Biochemist: A lone arginine shares this site with several histidines. The target is a DUF2218 domain-containing protein, the binder is a nanobody, and numbering is sequential along each chain.

The target sequence: MTVAERWTARAAVATSVGERYAKQLASHLGHKAEVREEAEGRRVVLGDGSCLLVPGGAGLELRAEASSPESLAGVQHVVGSHLERFGRRDALVVVWTGPDA

The starting nanobody: EVQLVESGGGLVQPGGSLRLSCAASRFKLFLYAMYWVRQAPGKGLEWVSEINQIFGYIKYPDSVKGRFTISRDNAKNTLYLQMNSLRPEDTAVYYCAAIDLSRDDYGIDAIDYRGQGTLVTVSS

Co-folded model of the target and the binder:
Amino acid sequence: MTVAERWTARAAVATSVGERYAKQLASHLGHKAEVREEAEGRRVVLGDGSCLLVPGGAGLELRAEASSPESLAGVQHVVGSHLERFGRRDALVVVWTGPDA
Amino acid sequence: EVQLVESGGGLVQPGGSLRLSCAASRFKLFLYAMYWVRQAPGKGLEWVSEINQIFGYIKYPDSVKGRFTISRDNAKNTLYLQMNSLRPEDTAVYYCAAIDLSRDDYGIDAIDYRGQGTLVTVSS
């Protein structure tokens, strides 16, 4: 581990409706969490971490970060499980690459 | 398999203090909303504290607010309840409990895991 203060993970979810899922995630989680608009998408703030939701042409990219691997795992769990539930009809599966320090 | 083990209960006089501990094994506390609940003799379960690390909140009902403090030690994977200014009506079996953060519904009826409990008796 070369950087102790920031841990990241990413997932690329293949879907033709990535913007719709990003809006759904941000709306749903925004009942309990801060959501920030950024140039690339919406960032959901979760404790000491966050997940940026980046819709694109081939789907939806998730960029999770946190200040510890434990917090990162929590961010991944919350965002990933909610997206998989919303996308159950589309058989969405969220596969994370990382964590990277 | 997930285990939650409570300890720290006992007999204490009114106005006294106790600290309860809940040791978790085979899961990480920060992936769950964690609770202390209690059951007084002849009564149902009553929620007395909640801590949610990912959504960043701690909650207490009015009956214990200002007297009880929930906390956690992630390195020891242990949940605590500091109980001050104890009253006879606080007499109960205290349980720690967990609800997975992937759920949308929370509350006493949604508990995924609960320990065996530790008895607190507040009596002269």

Structural biologist: All the structures and outcomes here are computed, not measured.

Biochemist: Is the F55Y, G56R variant a downgrade from the starting design?

Structural biologist: No, a predicted upgrade, and it becomes the running best. In CDR2, Tyr55 keeps the phenylalanine's contacts with target Lys32, Ala33 and Leu46 but loses Leu29. Arg56 reaches target Gly47, whereas the glycine has no steady partner. Either substitution could be responsible.

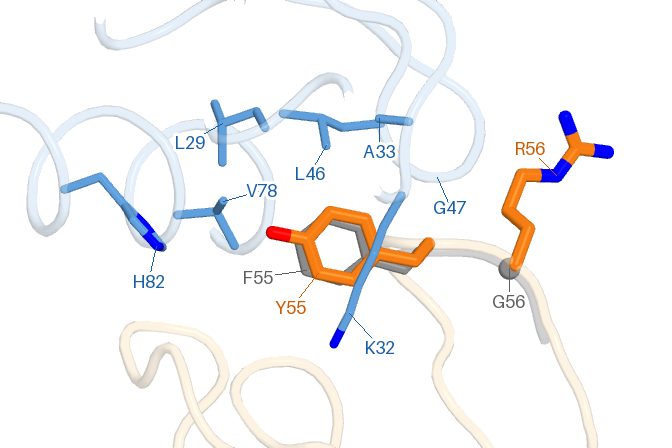
F55Y and G56R near target Lys32, Leu46 and Gly47, with old side chains gray, new ones orange and target residues blue. The close-ups each come from a single predicted structure, whose polar contacts are dashed; the description keeps to bonds found in a majority of the models.

Biochemist: True or false: adding Y106F weakens binding.

Structural biologist: False; predicted binding is tighter, so we keep it. This CDR3 ring now only grazes target Lys32, while binder Asp104 gains a backbone hydrogen bond with that lysine and binder Leu31 reaches target Ala73. Losing the hydroxyl may let the loops settle differently.

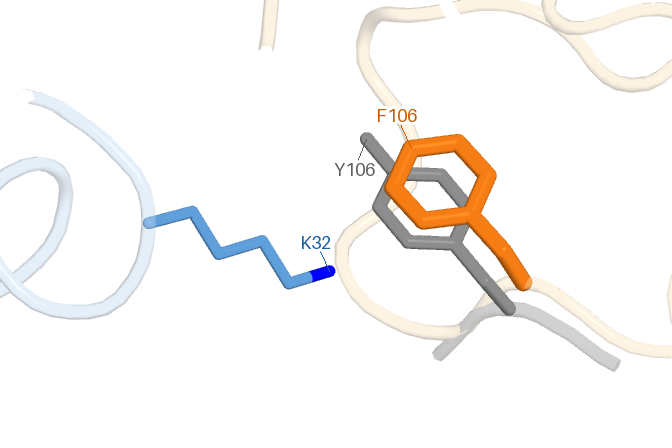
Y106F beside target Lys32.

Biochemist: What happens to binding with I54T, D100N and D104Q?

Structural biologist: It likely falls sharply. In the running best, Ile54 lies against target Leu46, Gly74 and Val78, Asp100 hydrogen-bonds to target His77, and Asp104 forms a salt bridge with target Arg85. The variant cannot be placed reliably, perhaps because it sheds both hydrophobic surface and negative charge.

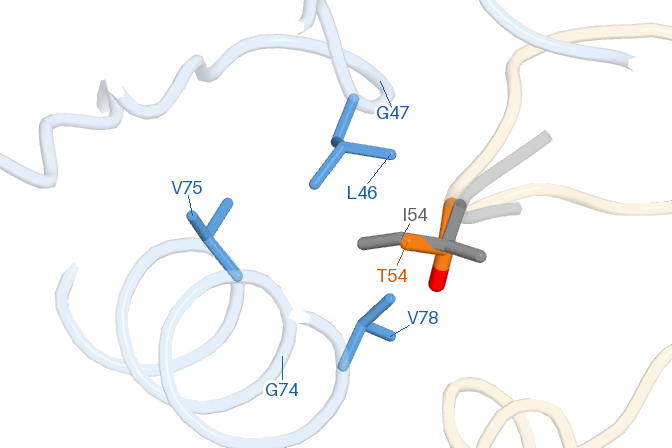
I54T near target Leu46, Gly74 and Val78.

Biochemist: Is F30M enhancing, neutral or detrimental for affinity?

Structural biologist: Neutral in the prediction, so Phe30 stays in CDR1. Methionine still meets target Glu70 and trades Ala73 for Ser71, while binder Asp100 and Ser102 stop packing against target His77. A flexible hydrophobic chain seems an adequate stand-in for the ring.

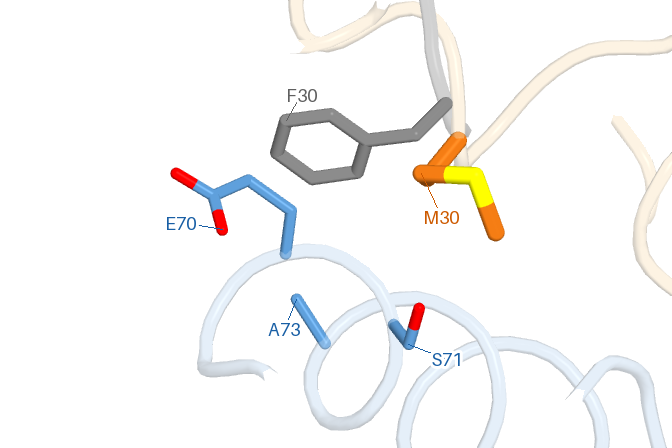
F30M near target Glu70, Ser71 and Ala73.

Biochemist: Should L101N count as a downgrade from the running best?

Structural biologist: Yes, a predicted downgrade. Either side chain at this CDR3 position just brushes target Val78 and His82, but binder Leu31 loses target Ala73. A polar amide may be a poorer neighbour for the valine.

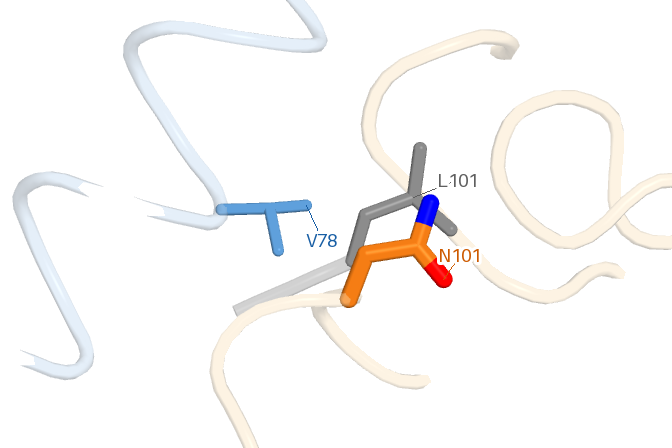
L101N beside target Val78.

Biochemist: True or false: the S102T variant binds less tightly.

Structural biologist: True, far less tightly in the model. Thr102 keeps the serine's packing against target His77 and backbone hydrogen bond with Arg85, and adds Ser81. However, hydrogen bonds vanish between binder Arg56 and target Gly47, and between binder Asp104 and target His82. The extra methyl may nudge CDR3 out of place.

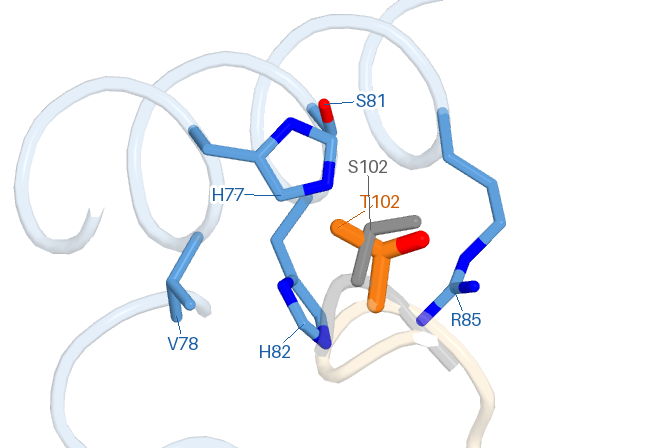
S102T near target His77, Ser81 and Arg85.

Biochemist: How does binding respond to R56H, D100Q and R103W?

Structural biologist: It likely drops steeply. In the running best, Arg56 hydrogen-bonds to the backbone of target Gly47, Asp100 engages target His77, and Arg103 skims target Arg85. No dependable arrangement emerges for the variant, so the contacts cannot apportion blame.

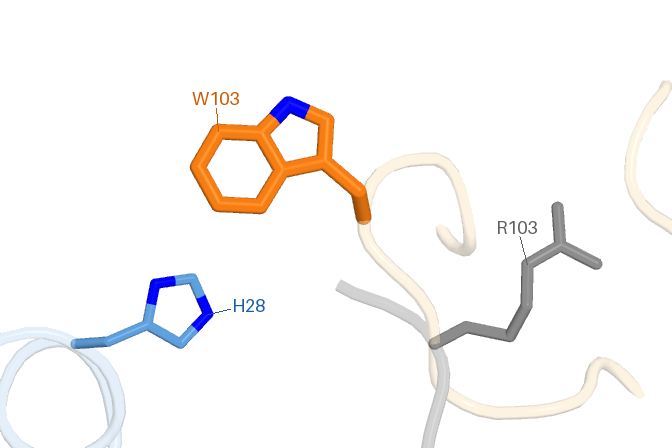
R103W near target His28, with the variant laid onto the earlier design's pose.

Biochemist: How would you classify F30Y, I54L and S102A together?

Structural biologist: Detrimental to predicted affinity. Tyr30 and Ala102 keep their predecessors' contacts. Leu54 covers the same hydrophobic patch but lacks the backbone-to-backbone hydrogen bond with target Gly47. Binder Arg56 also loses its bond there, and binder Tyr55 leaves target Ala33. Leucine's different branching may shift CDR2, though this variant doesn't isolate it.

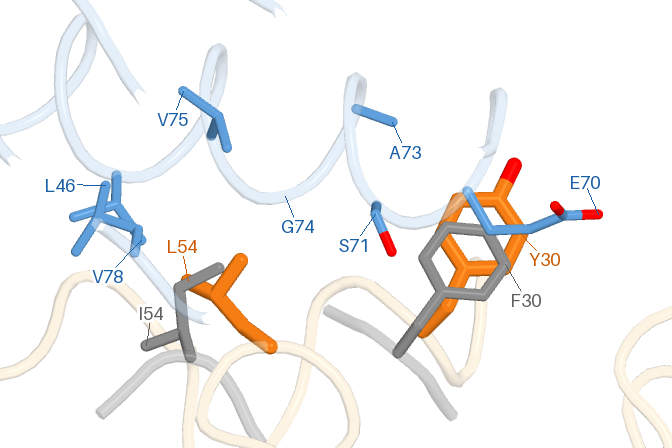
I54L and F30Y with target Leu46, Glu70, Ala73 and Val78.

Biochemist: Is the F30H, L31T, D104Y variant a step down?

Structural biologist: Yes, it is predicted to be. His30 and Thr31 both lose target Ala73. Asp104 links target His28, Lys32, His82 and Arg85, whereas Tyr104 merely grazes Lys32. Binder Ser102 also loses its contacts. Binder Asp105 picks up target Lys32 and His82, perhaps partly replacing the missing carboxylate.

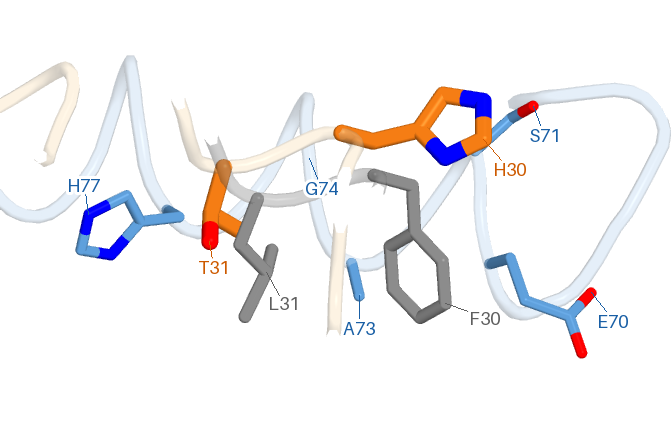
F30H and L31T near target Glu70, Ala73 and His77.

Biochemist: True or false: Q53D, Y55Q and R56L together loosen binding.

Structural biologist: True, and the predicted loss is large, with no trustworthy placement. In the running best, Gln53 only brushes target Gly47, but Arg56 bonds to it and Tyr55 covers target Lys32, Ala33 and Leu46. Removing the ring from that largely nonpolar surface plausibly contributes.

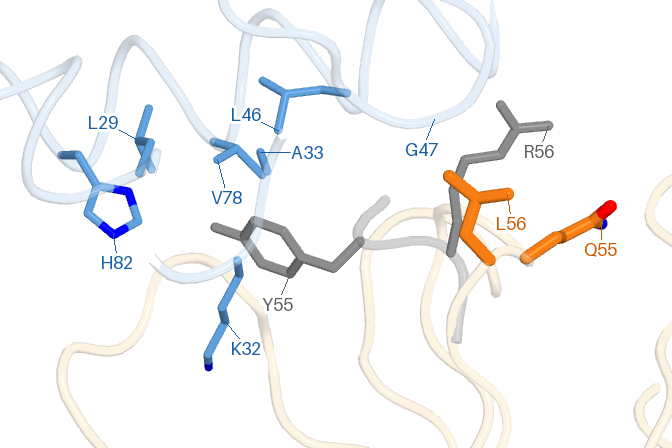
Y55Q and R56L near target Lys32, Leu46 and Gly47, with the variant laid onto the earlier design's pose.

Biochemist: What happens to binding with F30Y alone?

Structural biologist: It likely goes up, and Tyr30 joins the running best. The ring still rests on target Glu70 and Ala73, while binder Arg56 loses its hydrogen bond to target Gly47. The contacts don't explain the gain, though a hydroxyl may suit the glutamate's polar surroundings.

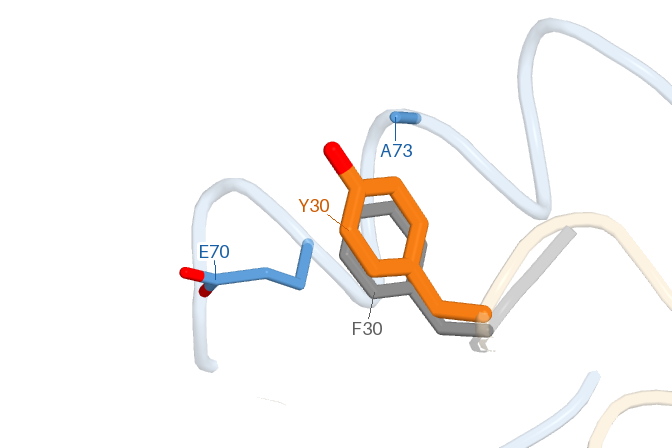
F30Y beside target Glu70 and Ala73.

Biochemist: Is R56N enhancing, neutral or detrimental?

Structural biologist: Neutral as modelled, so Arg56 remains. Asparagine also lies against target Gly47 and adds a hydrogen bond to its backbone. A positive charge seems unnecessary here.

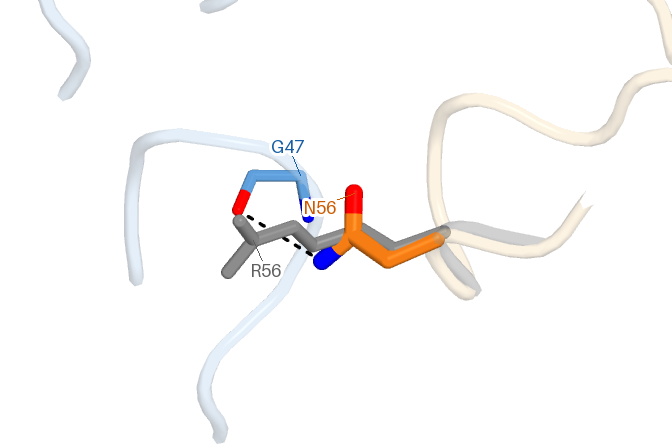
R56N beside target Gly47.

Biochemist: Would Y55F be a downgrade?

Structural biologist: Yes, a computed downgrade. Both rings contact target Lys32, Ala33 and Leu46, so the contacts offer no reason. This reversal does isolate the hydroxyl as useful in the running best.

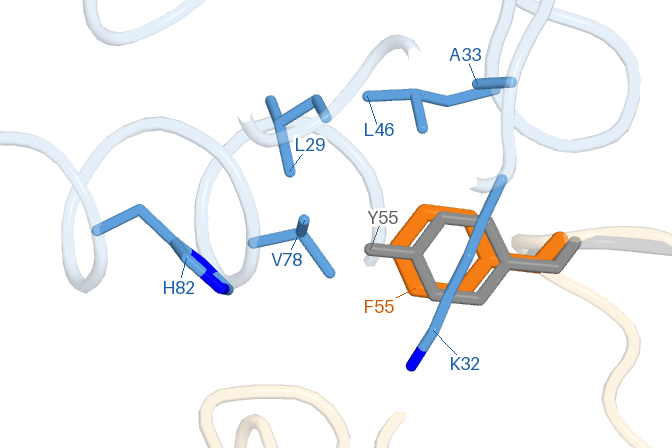
Y55F near target Lys32, Ala33 and Leu46.

Biochemist: True or false: the Y30R, L31N variant binds less tightly.

Structural biologist: True; expected binding is much weaker, and the binder's position becomes uncertain. Tyr30 and Leu31 together cover target Glu70, Ala73 and His77. Arginine might seem a match for the glutamate, but this helix face probably favors aromatic and aliphatic packing.

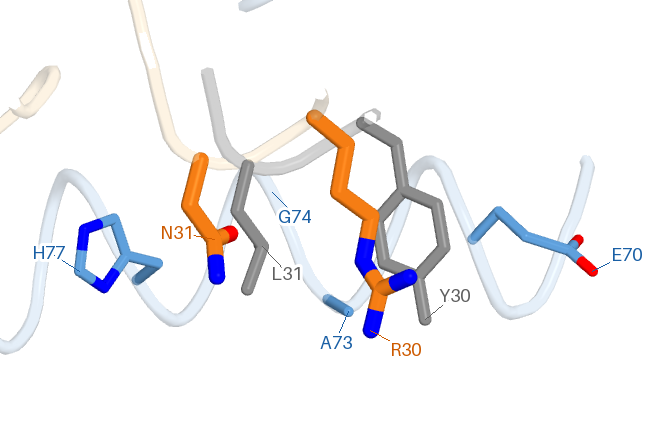
Y30R and L31N near target Glu70, Ala73 and His77.

Biochemist: What do R103S and F106Y do to binding?

Structural biologist: It likely stays put, and neither is kept. Ser103 gives up faint contacts with target Lys32 and Arg85. Tyr106 leans on that lysine again, and binder Asp104 loses its backbone bond there and its packing against target His28. Since Phe106 is favored earlier, the substitutions may offset each other.

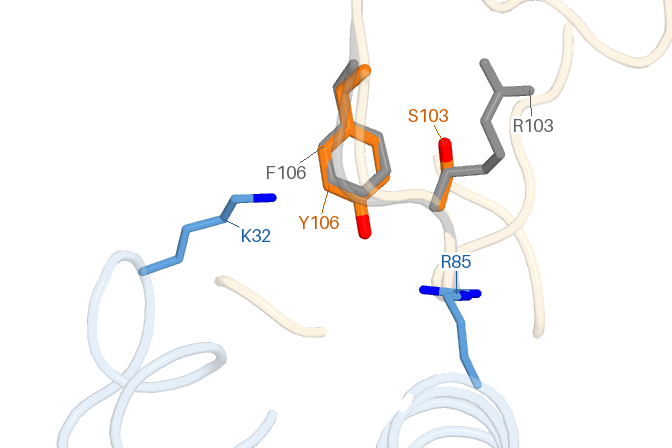
F106Y and R103S near target Lys32 and Arg85.

Biochemist: Classify the effect of L29F, S102A and R103N.

Structural biologist: Enhancing, by prediction, and all are carried forward. Binder position 29 has no steady target contact before or after, and Asn103 drops the arginine's light ones. Ala102 keeps target His77 and Arg85, so the serine hydroxyl looks dispensable. Binder Asp104 gains packing against target His82 but loses its backbone bond with Lys32. No single substitution can take the credit.

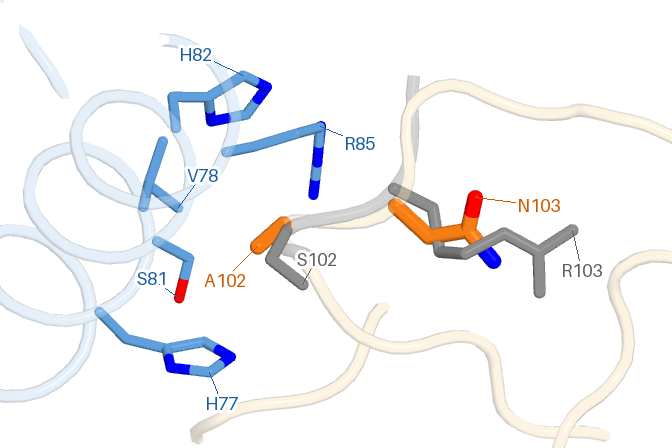
S102A and R103N near target His77, His82 and Arg85.

Biochemist: Is D100E a downgrade from that running best?

Structural biologist: Yes, a large predicted one. Glutamate, like aspartate, touches and hydrogen-bonds to target His77, and only binder Tyr30's contact with target Ala73 disappears. The longer chain may strain the fit, but the contacts hardly explain so large a loss.

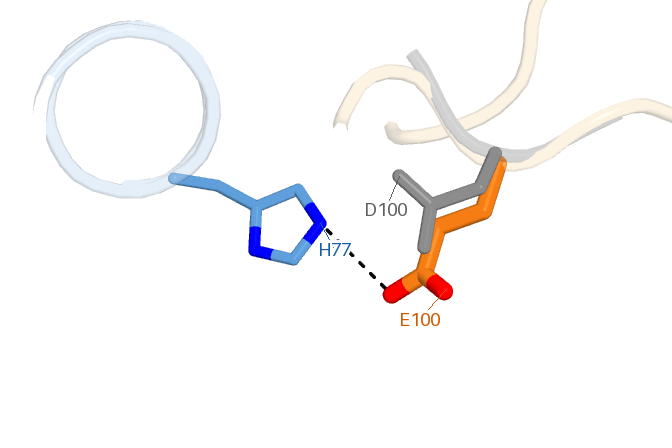
D100E beside target His77.

Biochemist: Which design is best overall?

Structural biologist: The one carrying L29F, F30Y, F55Y, G56R, S102A, R103N and Y106F, predicted to be far better than the start, with a confidently modelled interface.

Its sequence: EVQLVESGGGLVQPGGSLRLSCAASRFKFYLYAMYWVRQAPGKGLEWVSEINQIYRYIKYPDSVKGRFTISRDNAKNTLYLQMNSLRPEDTAVYYCAAIDLANDDFGIDAIDYRGQGTLVTVSS

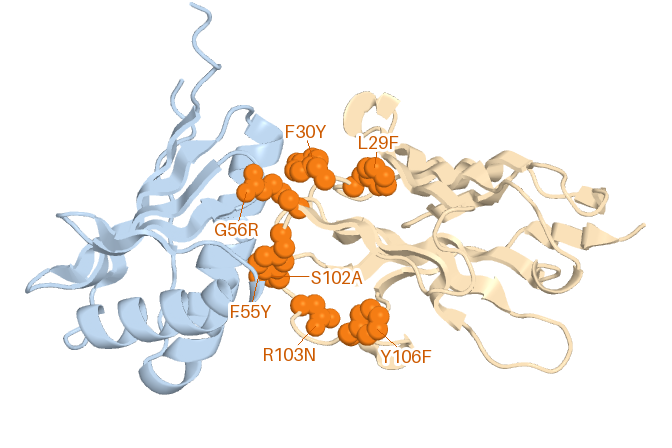
The final complex, with the target pale blue, the binder pale orange and side chains that differ from the start as orange spheres.

Biochemist: What does this target want from a binder?

Structural biologist: The predictions favor Tyr30 and Leu31 along the target helix bearing Glu70, Ala73 and His77. In CDR2, they favor hydrophobic Ile54 against target Leu46 and Val78, its backbone paired with Gly47, and aromatic Tyr55 over target Lys32 and Ala33. In CDR3, they favor short acids, Asp100 for target His77 and Asp104 for target His28, His82 and Arg85, with nonpolar Leu101 and a small residue at 102 between them. Binder positions 56 and 103 appear more tolerant, and phenylalanine is preferred at 106 when changed alone.

On the binder, the predictions argue against lengthening Asp100, branching at 102, or combining substitutions that replace the packing residues with polar ones.